Side-chain edits to a nanobody against holo-[acyl-carrier-protein] synthase

An arginine on one of the target's helices was the most distinctive residue of the site, meeting both backbone and side-chain atoms of the starting binder's CDR3 loop. The target was holo-[acyl-carrier-protein] synthase from Opitutae, possibly a single domain of it, and the binder was a 119-residue nanobody. All structures and effects on binding were predicted by computation, and none was measured. Numbering runs sequentially along each chain rather than following an antibody scheme.

Target sequence: MNIRLEEGGFVLGVGTDLVDVERIRASHQRHGERFLDRVFTAVEQAYCLDHRNPYPHLAARFAAKEALSKAFSTGIGAEFAFTSLSVEHGERSQPLARLDAKGQALLEAVGGTNVLLSLTHTSTLAQAFVLIVRRPG

Starting binder sequence: EVQLLESGGGLVQPGGSLRLSCAASGRTISNYFTAWFRQAPGKERELVSEIGDNGKLKYADSVKGRFTISRDNSKNTLYLQMNSLKPEDTAVYYCNAVRLTSGFDLDYWGQGTLVTVSS

Computed backbone of the complex, before any changes:
């Protein structure tokens, strides 16, 4: 479910992250499939690897996980792992955040109801922007 | 900077047990991917077991049911309990800790501890 901006709400956290695409390619080359499995869910891997060049898409999702960890102020670790966020898509192909049990518990603990994502990339750089929001009502 | 120091290796008979320890210093490793690798003479280094940042455990097929990985965050120490040891388990065992960041990988290795399974 996606929050529309005109409905209002409280911003509880913000995070952003910027990732060089080559940094992701290098990590994949160094660690092999373990890199992919450490960072990305099966859904994310399926989506990204279906592209001719998967690395901008993988980099954007790496950035999204880091950005959300910053928005929660936890960083990546025991409370919020790389795979605690899965970037999925809605009916209009918009990126949607799906959280695992740890991520959902953390969202509820901070009083949030939703996570909003925006992802962008060039051939060399990827960025994610993340908001934690509480819907009115 | 993380420094990793393995201990607990040695000579053991087939069917025996050993417990390896990897003491980390410099920084806590609780949010790292931490693992044991091994390298037998003339062979490539291979993953034995790993604890991920999410707490998931992985084991190589050759050690499932015989080896148990664990981590004590209060002691900043990774362990490998090795039971029912076989001659094919003879190798240098290495502790590994990896943290993935936006800019680079932090990838630390110990110097290794030798395990010899022989009668």
């Amino acid at each position: 479910m996606n929050i529309r901006l005109e409905e209002g709400g409280f911003v509880l956290g913000v995070g952003t992250d910027l990732v060089d695409v080559e940094r992701i390619r290098a990590s994949h080359q160094r660690h092999g499939e373990r890199f992919l499995d450490r960072v990305f869910t099966a859904v994310e891997q399926a989506y990204c690897l279906d592209h001719r060049n998967p690395y901008p898409h993988l980099a954007a999702r790496f950035a999204a996980k880091e950005a959300l960890s910053k928005a929660f102020s936890t960083g990546i670790g025991a409370e919020f792992a790389f795979t605690s966020l899965s970037v999925e898509h809605g009916e209009r192909s918009q990126p949607l955040a799906r959280l695992d049990a740890k991520g959902q518990a953390l969202l509820e603990a901070v009083g949030g109801t939703n996570v909003l994502l925006s992802l962008t990339h060039t051939s060399t750089l990827a960025q994610a922007f993340v908001l934690i929001v509480r819907r009115p009502g | 900077e993380v420094q990793l120091l393995e201990s607990g290796g040695g000579l053991v008979q087939p069917g025996g047990s050993l417990r390896l320890s990897c003491a980390a210093s410099g920084r806590t490793i609780s949010n790292y991917f931490t693992a044991w690798f091994r390298q037998a003479p003339g062979k490539e280094r291979e993953l034995v077991s790993e604890i991920g940042d999410n707490g998931k455990l992985k084991y190589a097929d050759s050690v499932k049911g015989r080896f148990t990985i664990s981590r004590d965050n209060s002691k900043n120490t990774l362990y490998l309990q090795m039971n029912s040891l076989k001659p094919e388990d003879t190798a240098v065992y290495y502790c590994n800790a990896v943290r993935l960041t936006s800019g680079f990988d932090l990838d630390y290795w110990g110097q290794g501890t030798l395990v010899t399974v022989s009668s």

That arginine, target R23, formed hydrogen bonds with the backbone of binder T101, S102 and F104 and a salt bridge with binder D105. Binder L100 lay against target F35, R38, F62 and F82, while binder E50 paired with target R38. Each mutant was made from the incumbent, the best design up to that point, and compared with it. All edits were in the binder.

The predicted effect of V98L, in CDR3, was neutral. The leucine rested against target H31 as the valine had, while binder L100 lost contact with target R38. The longer side chain found no new partner, and the starting design remained the incumbent.

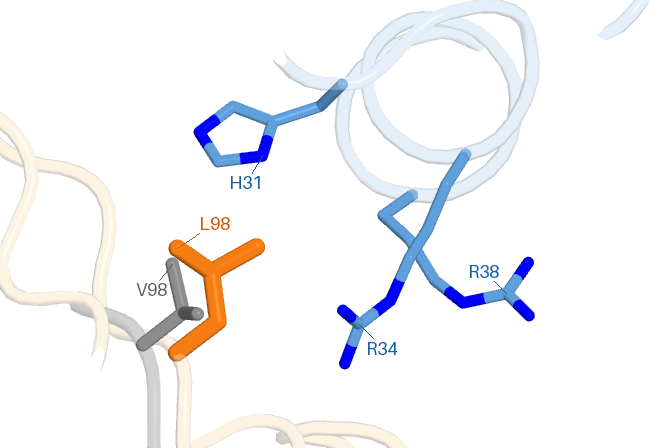
V98L is shown with target H31, R34 and R38, with the old side chain in gray, the new one in orange and target residues in blue. Throughout, dashed lines are the polar contacts of just the one model drawn; the text follows the consensus of the predictions, so the two can differ.

As far as predicted binding went, F104G in CDR3 was beneficial. Both residues formed a hydrogen bond to target R23 through their backbone, so removing the ring cost no steady contact, and binder D107 gained a salt bridge with target R30. Glycine may have let the loop settle more comfortably against this basic surface. The mutant became the incumbent.

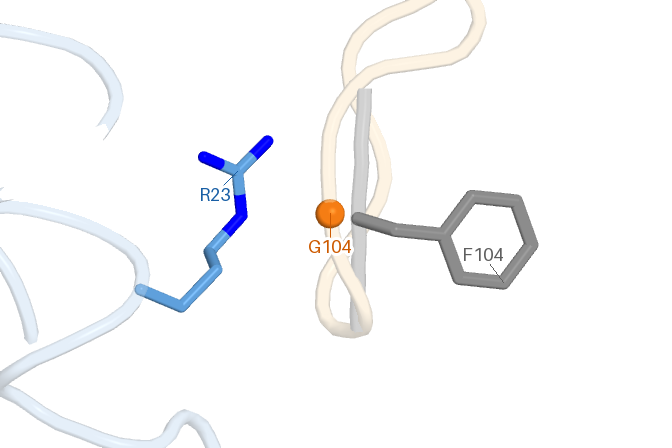
F104G is shown with target R23.

Carrying V98L on this new background, the binder was predicted to match the incumbent. Here the valine only grazed target R38, whereas leucine packed against both H31 and R38. The added contact brought no evident benefit, and valine was kept.

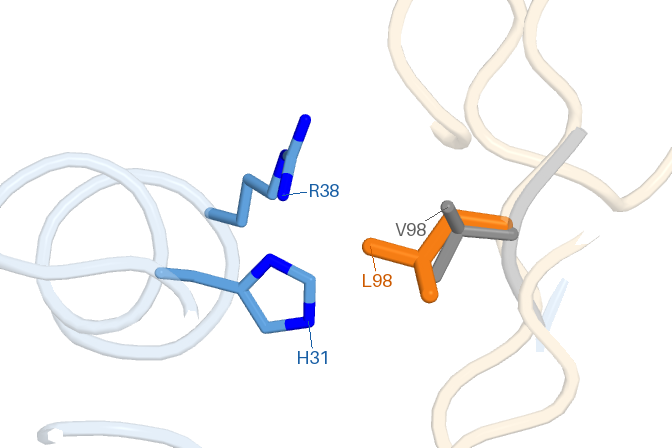
V98L is shown with target H31 and R38.

Modelling N31Q in CDR1 with E50I in CDR2 suggested far poorer binding. In the incumbent, binder N31 lay against target G77, and binder E50 formed salt bridges with target R34 and R38. The mutant could not be placed reliably on the target, so its contacts were unknown. Replacing an acid between arginines with a hydrocarbon side chain was a plausible cause, but the edits were not separated, and neither was retained.

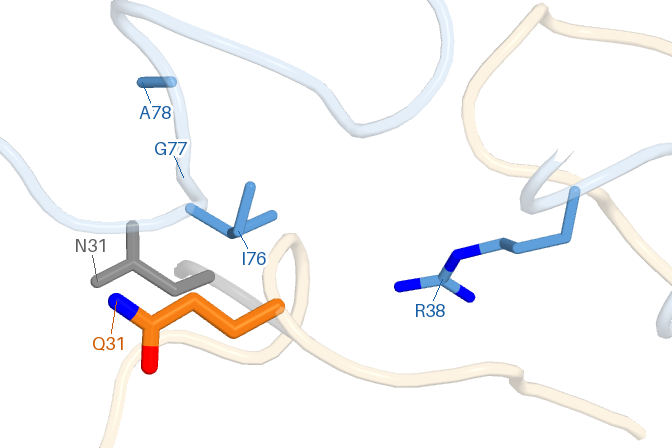
N31Q is shown with target R38, I76, G77 and A78.

The computed effect of D53Y in CDR2 with T101H in CDR3 was negative. Binder D53 had touched target A81 and hydrogen-bonded to the backbone of target F82. Tyrosine spread over target I76, G77 and A81 but gave up that bond, while histidine preserved the backbone link from position 101 to target R23. Binder S102 gained a backbone bond to target E66, but binder F33 lost target F82 and binder N54 lost target K102. The bulkier residues may have displaced neighbouring contacts, and both were discarded.

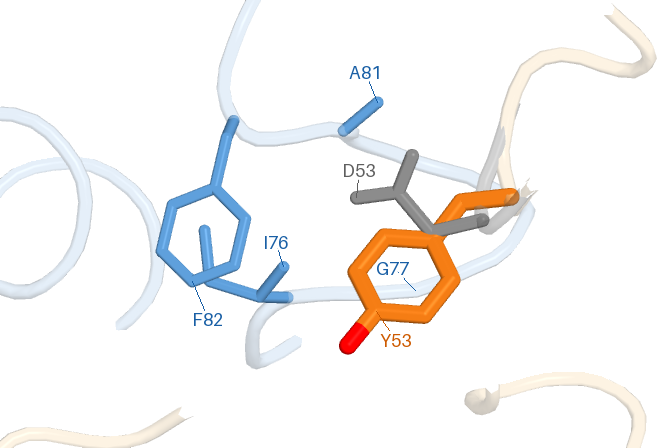
D53Y is shown with target I76, G77, A81 and F82.

For expected binding, N31S in CDR1 together with D105Q in CDR3 was strongly detrimental, and the pair was dropped. No dependable arrangement of the complex emerged. Binder N31 had contacted target G77, whereas binder D105 had combined a salt bridge to target R23 with hydrogen bonds to target S27 and H31. Glutamine can form hydrogen bonds but lacks the charge, which made D105Q the likelier culprit without proving it.

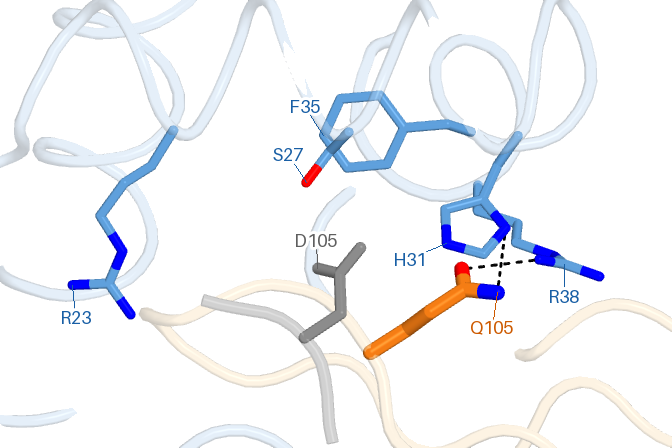
D105Q is shown with target R23, S27, H31, F35 and R38.

With T101D alone, the binder's predicted interaction was far weaker than the incumbent's. Threonine had bonded to target R23 through its backbone, and the aspartate mutant had no trustworthy pose. A nearby arginine evidently did not guarantee a welcome for an acid. The carboxylate may have been poorly accommodated near target F62 and the acidic E66, and threonine stayed.

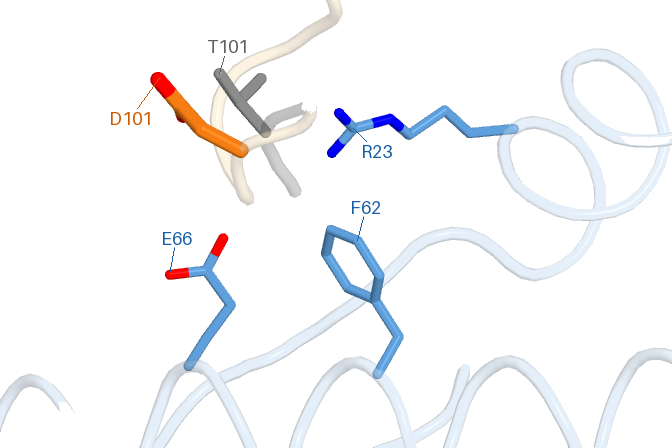
T101D is shown with target R23, F62 and E66.

Modelling L100F in CDR3 suggested unchanged binding. Like leucine, phenylalanine packed against target F35, F62 and F82, and it exchanged contact with R38 for H31 and V39. The largely aromatic pocket appeared to accept either hydrophobic residue, and the incumbent stood.

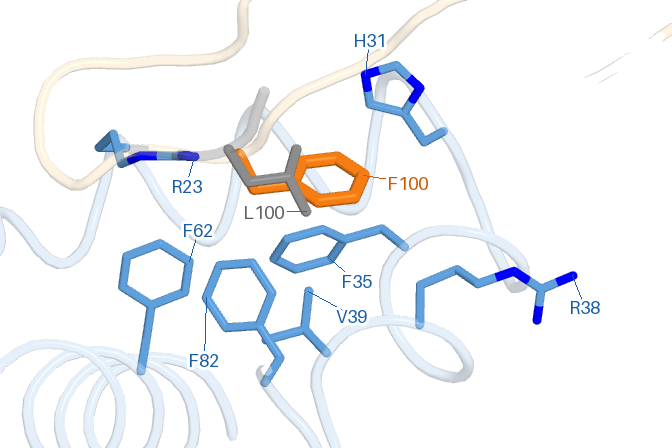
L100F is shown with target R23, H31, F35, R38, V39, F62 and F82.

The predicted effect of S30R in CDR1 combined with L100F was positive, and both edits were carried forward. Binder S30 had no steady partner, and the arginine only brushed target A78. Binder F100 retained all of leucine's partners and added target H31 and V39. Binder V98 also gained contact with target H31, and binder R99 bonded to the backbone of target I76. Because L100F alone had been neutral, S30R seemed to tip the balance in this combination, perhaps indirectly, since its own contact explained little.

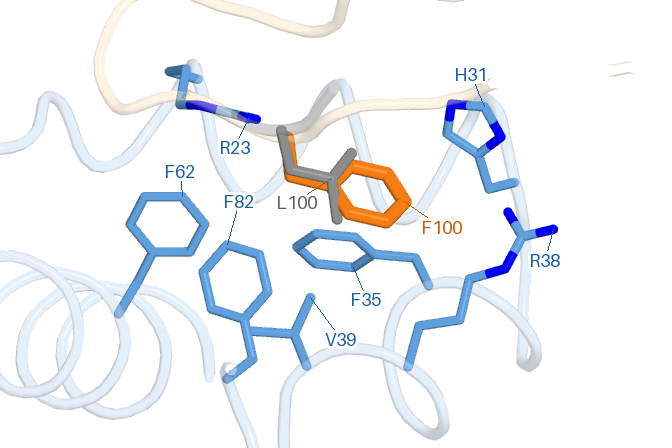
L100F is shown with target R23, H31, F35, R38, V39, F62 and F82.

In terms of computed binding, Y32W in CDR1 was neutral. Neither ring made lasting contact with the target, consistent with a position outside the interface. Binder S102 lost its backbone bond to target R23 without apparent cost. Tyrosine was retained.

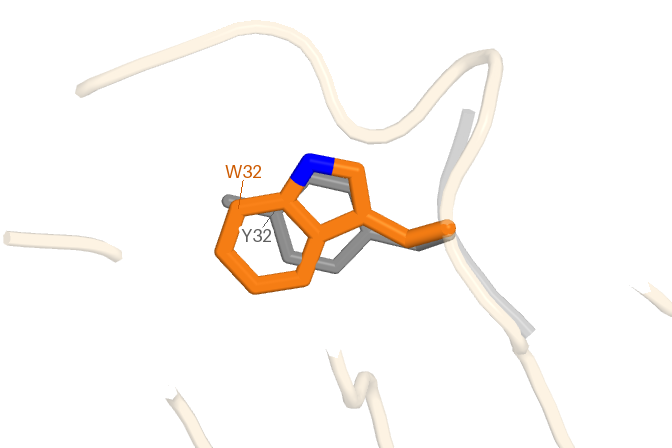
Y32W is shown with no target residue close enough to be drawn.

Carrying T101S and S102R in CDR3, the binder was expected to interact more weakly than the incumbent. Both positions kept their backbone bonds to target R23, but binder G104 lost its own. Arginine turned the serine's hydrogen bond with target D17 into a salt bridge, and binder E50 gained one with target R34. However, the new arginine also lay close to the positive charge of target K70. That repulsion, or the loss of threonine's methyl group, may have outweighed the gains, and neither edit was adopted.

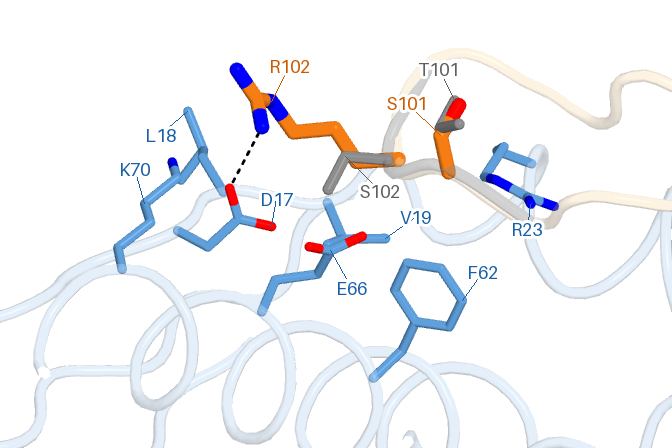
S102R and T101S are shown with target D17, L18, V19, R23, F62, E66 and K70.

Modelling E50K in CDR2 with F100Y in CDR3 pointed to much poorer binding, so the incumbent was unchanged. Lysine replaced the salt bridge to target R38 with a glancing contact between like charges. Tyrosine kept the phenylalanine's packing and added a hydrogen bond to target R38. Charge reversal was the more plausible cause, in keeping with the earlier mutant carrying E50I, although a cost of burying the tyrosine hydroxyl could not be excluded.

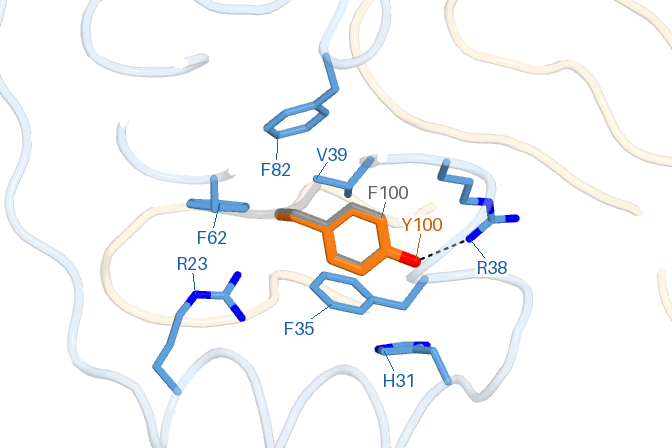
F100Y is shown with target R23, H31, F35, R38, V39, F62 and F82.

The computed effect of G52L with K58I, both in CDR2, was positive, and this mutant became the incumbent. Binder G52 had no steady contact, whereas leucine packed against target R38. Position 58 stayed peripheral, with lysine skimming target D37 and isoleucine skimming target R38. Binder E50 gained packing on target R38 and a salt bridge with target R34, to which binder N96 now also bonded. Binder V98 lost target H31, and binder F100 lost target R38. Nonpolar cover for the arginine and removal of a nearby positive charge could each have helped, but their shares were unresolved.

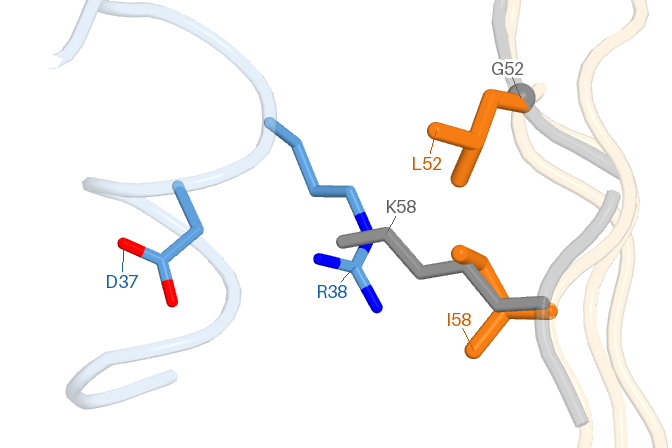
G52L and K58I are shown with target D37 and R38.

As far as predicted binding went, N31T in CDR1 with G103E in CDR3 was neutral, and neither was kept. Threonine gave up the asparagine's packing on target G77 and its hydrogen bond to the backbone of A78, leaving only slight contact with I76. Glutamate, like glycine, scarcely reached target R23, and binder S102 lost its backbone bond to that residue. This tolerance hinted that the earlier losses involving position 31 owed more to the accompanying edits.

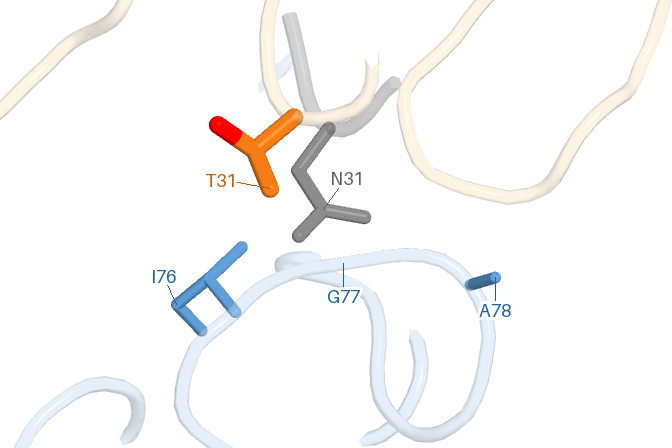
N31T is shown with target I76, G77 and A78.

With F100Q and T101L in CDR3, the binder's modelled interaction was far weaker than the incumbent's, and both edits were rejected. Glutamine still met target F35, F62 and F82 and bonded to R23, but no longer reached H31 or V39. Leucine kept the backbone bond to target R23. Binder V98 gained packing on target R38, whereas binder E50 and L52 lost theirs and binder N96 lost its bond to target R34. A polar amide probably suited the hydrophobic pocket poorly, though replacing T101 may also have contributed.

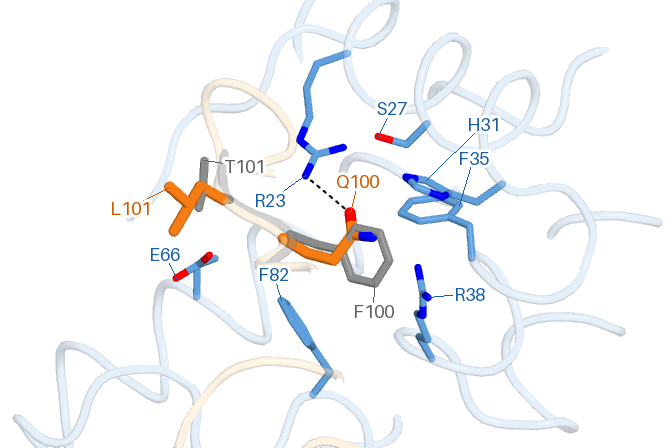
F100Q and T101L are shown with target R23, S27, H31, F35, R38, E66 and F82.

The best design overall carried S30R, G52L, K58I, L100F and F104G. It was predicted to bind far better than the starting design, with a confidently modelled interface.

Final binder sequence: EVQLLESGGGLVQPGGSLRLSCAASGRTIRNYFTAWFRQAPGKERELVSEILDNGKLIYADSVKGRFTISRDNSKNTLYLQMNSLKPEDTAVYYCNAVRFTSGGDLDYWGQGTLVTVSS

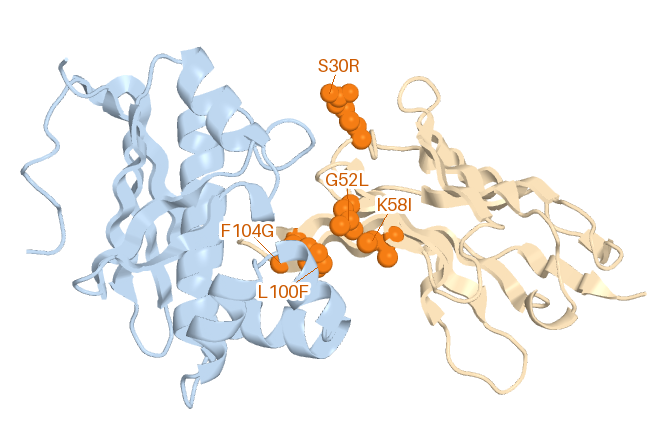
The final complex is shown with the target in pale blue, the binder in pale orange and side chains differing from the start as orange spheres.

The predictions favored a binder that placed a hydrophobic side chain, leucine or phenylalanine, at position 100 against target F35, F62 and F82, and met the surrounding arginines with well-positioned acids. These were binder E50 for target R34 and R38, D105 for target R23, and D107 for target R30. The favored CDR3 offered its backbone to target R23, with threonine at 101, serine at 102 and glycine at 104. In CDR2, the best design paired leucine at 52 with isoleucine at 58 beside target R38 and kept D53 bonded to the backbone of target F82. Binder positions 32 and 98 gained nothing from larger residues.

The clearest edit to avoid was an acid at binder position 101. The predictions also disfavored mutants that removed the negative charge at 50 or 105, put glutamine at 100 or tyrosine at 53, or brought arginine at 102 close to target K70, although each of those changes was examined only alongside another edit.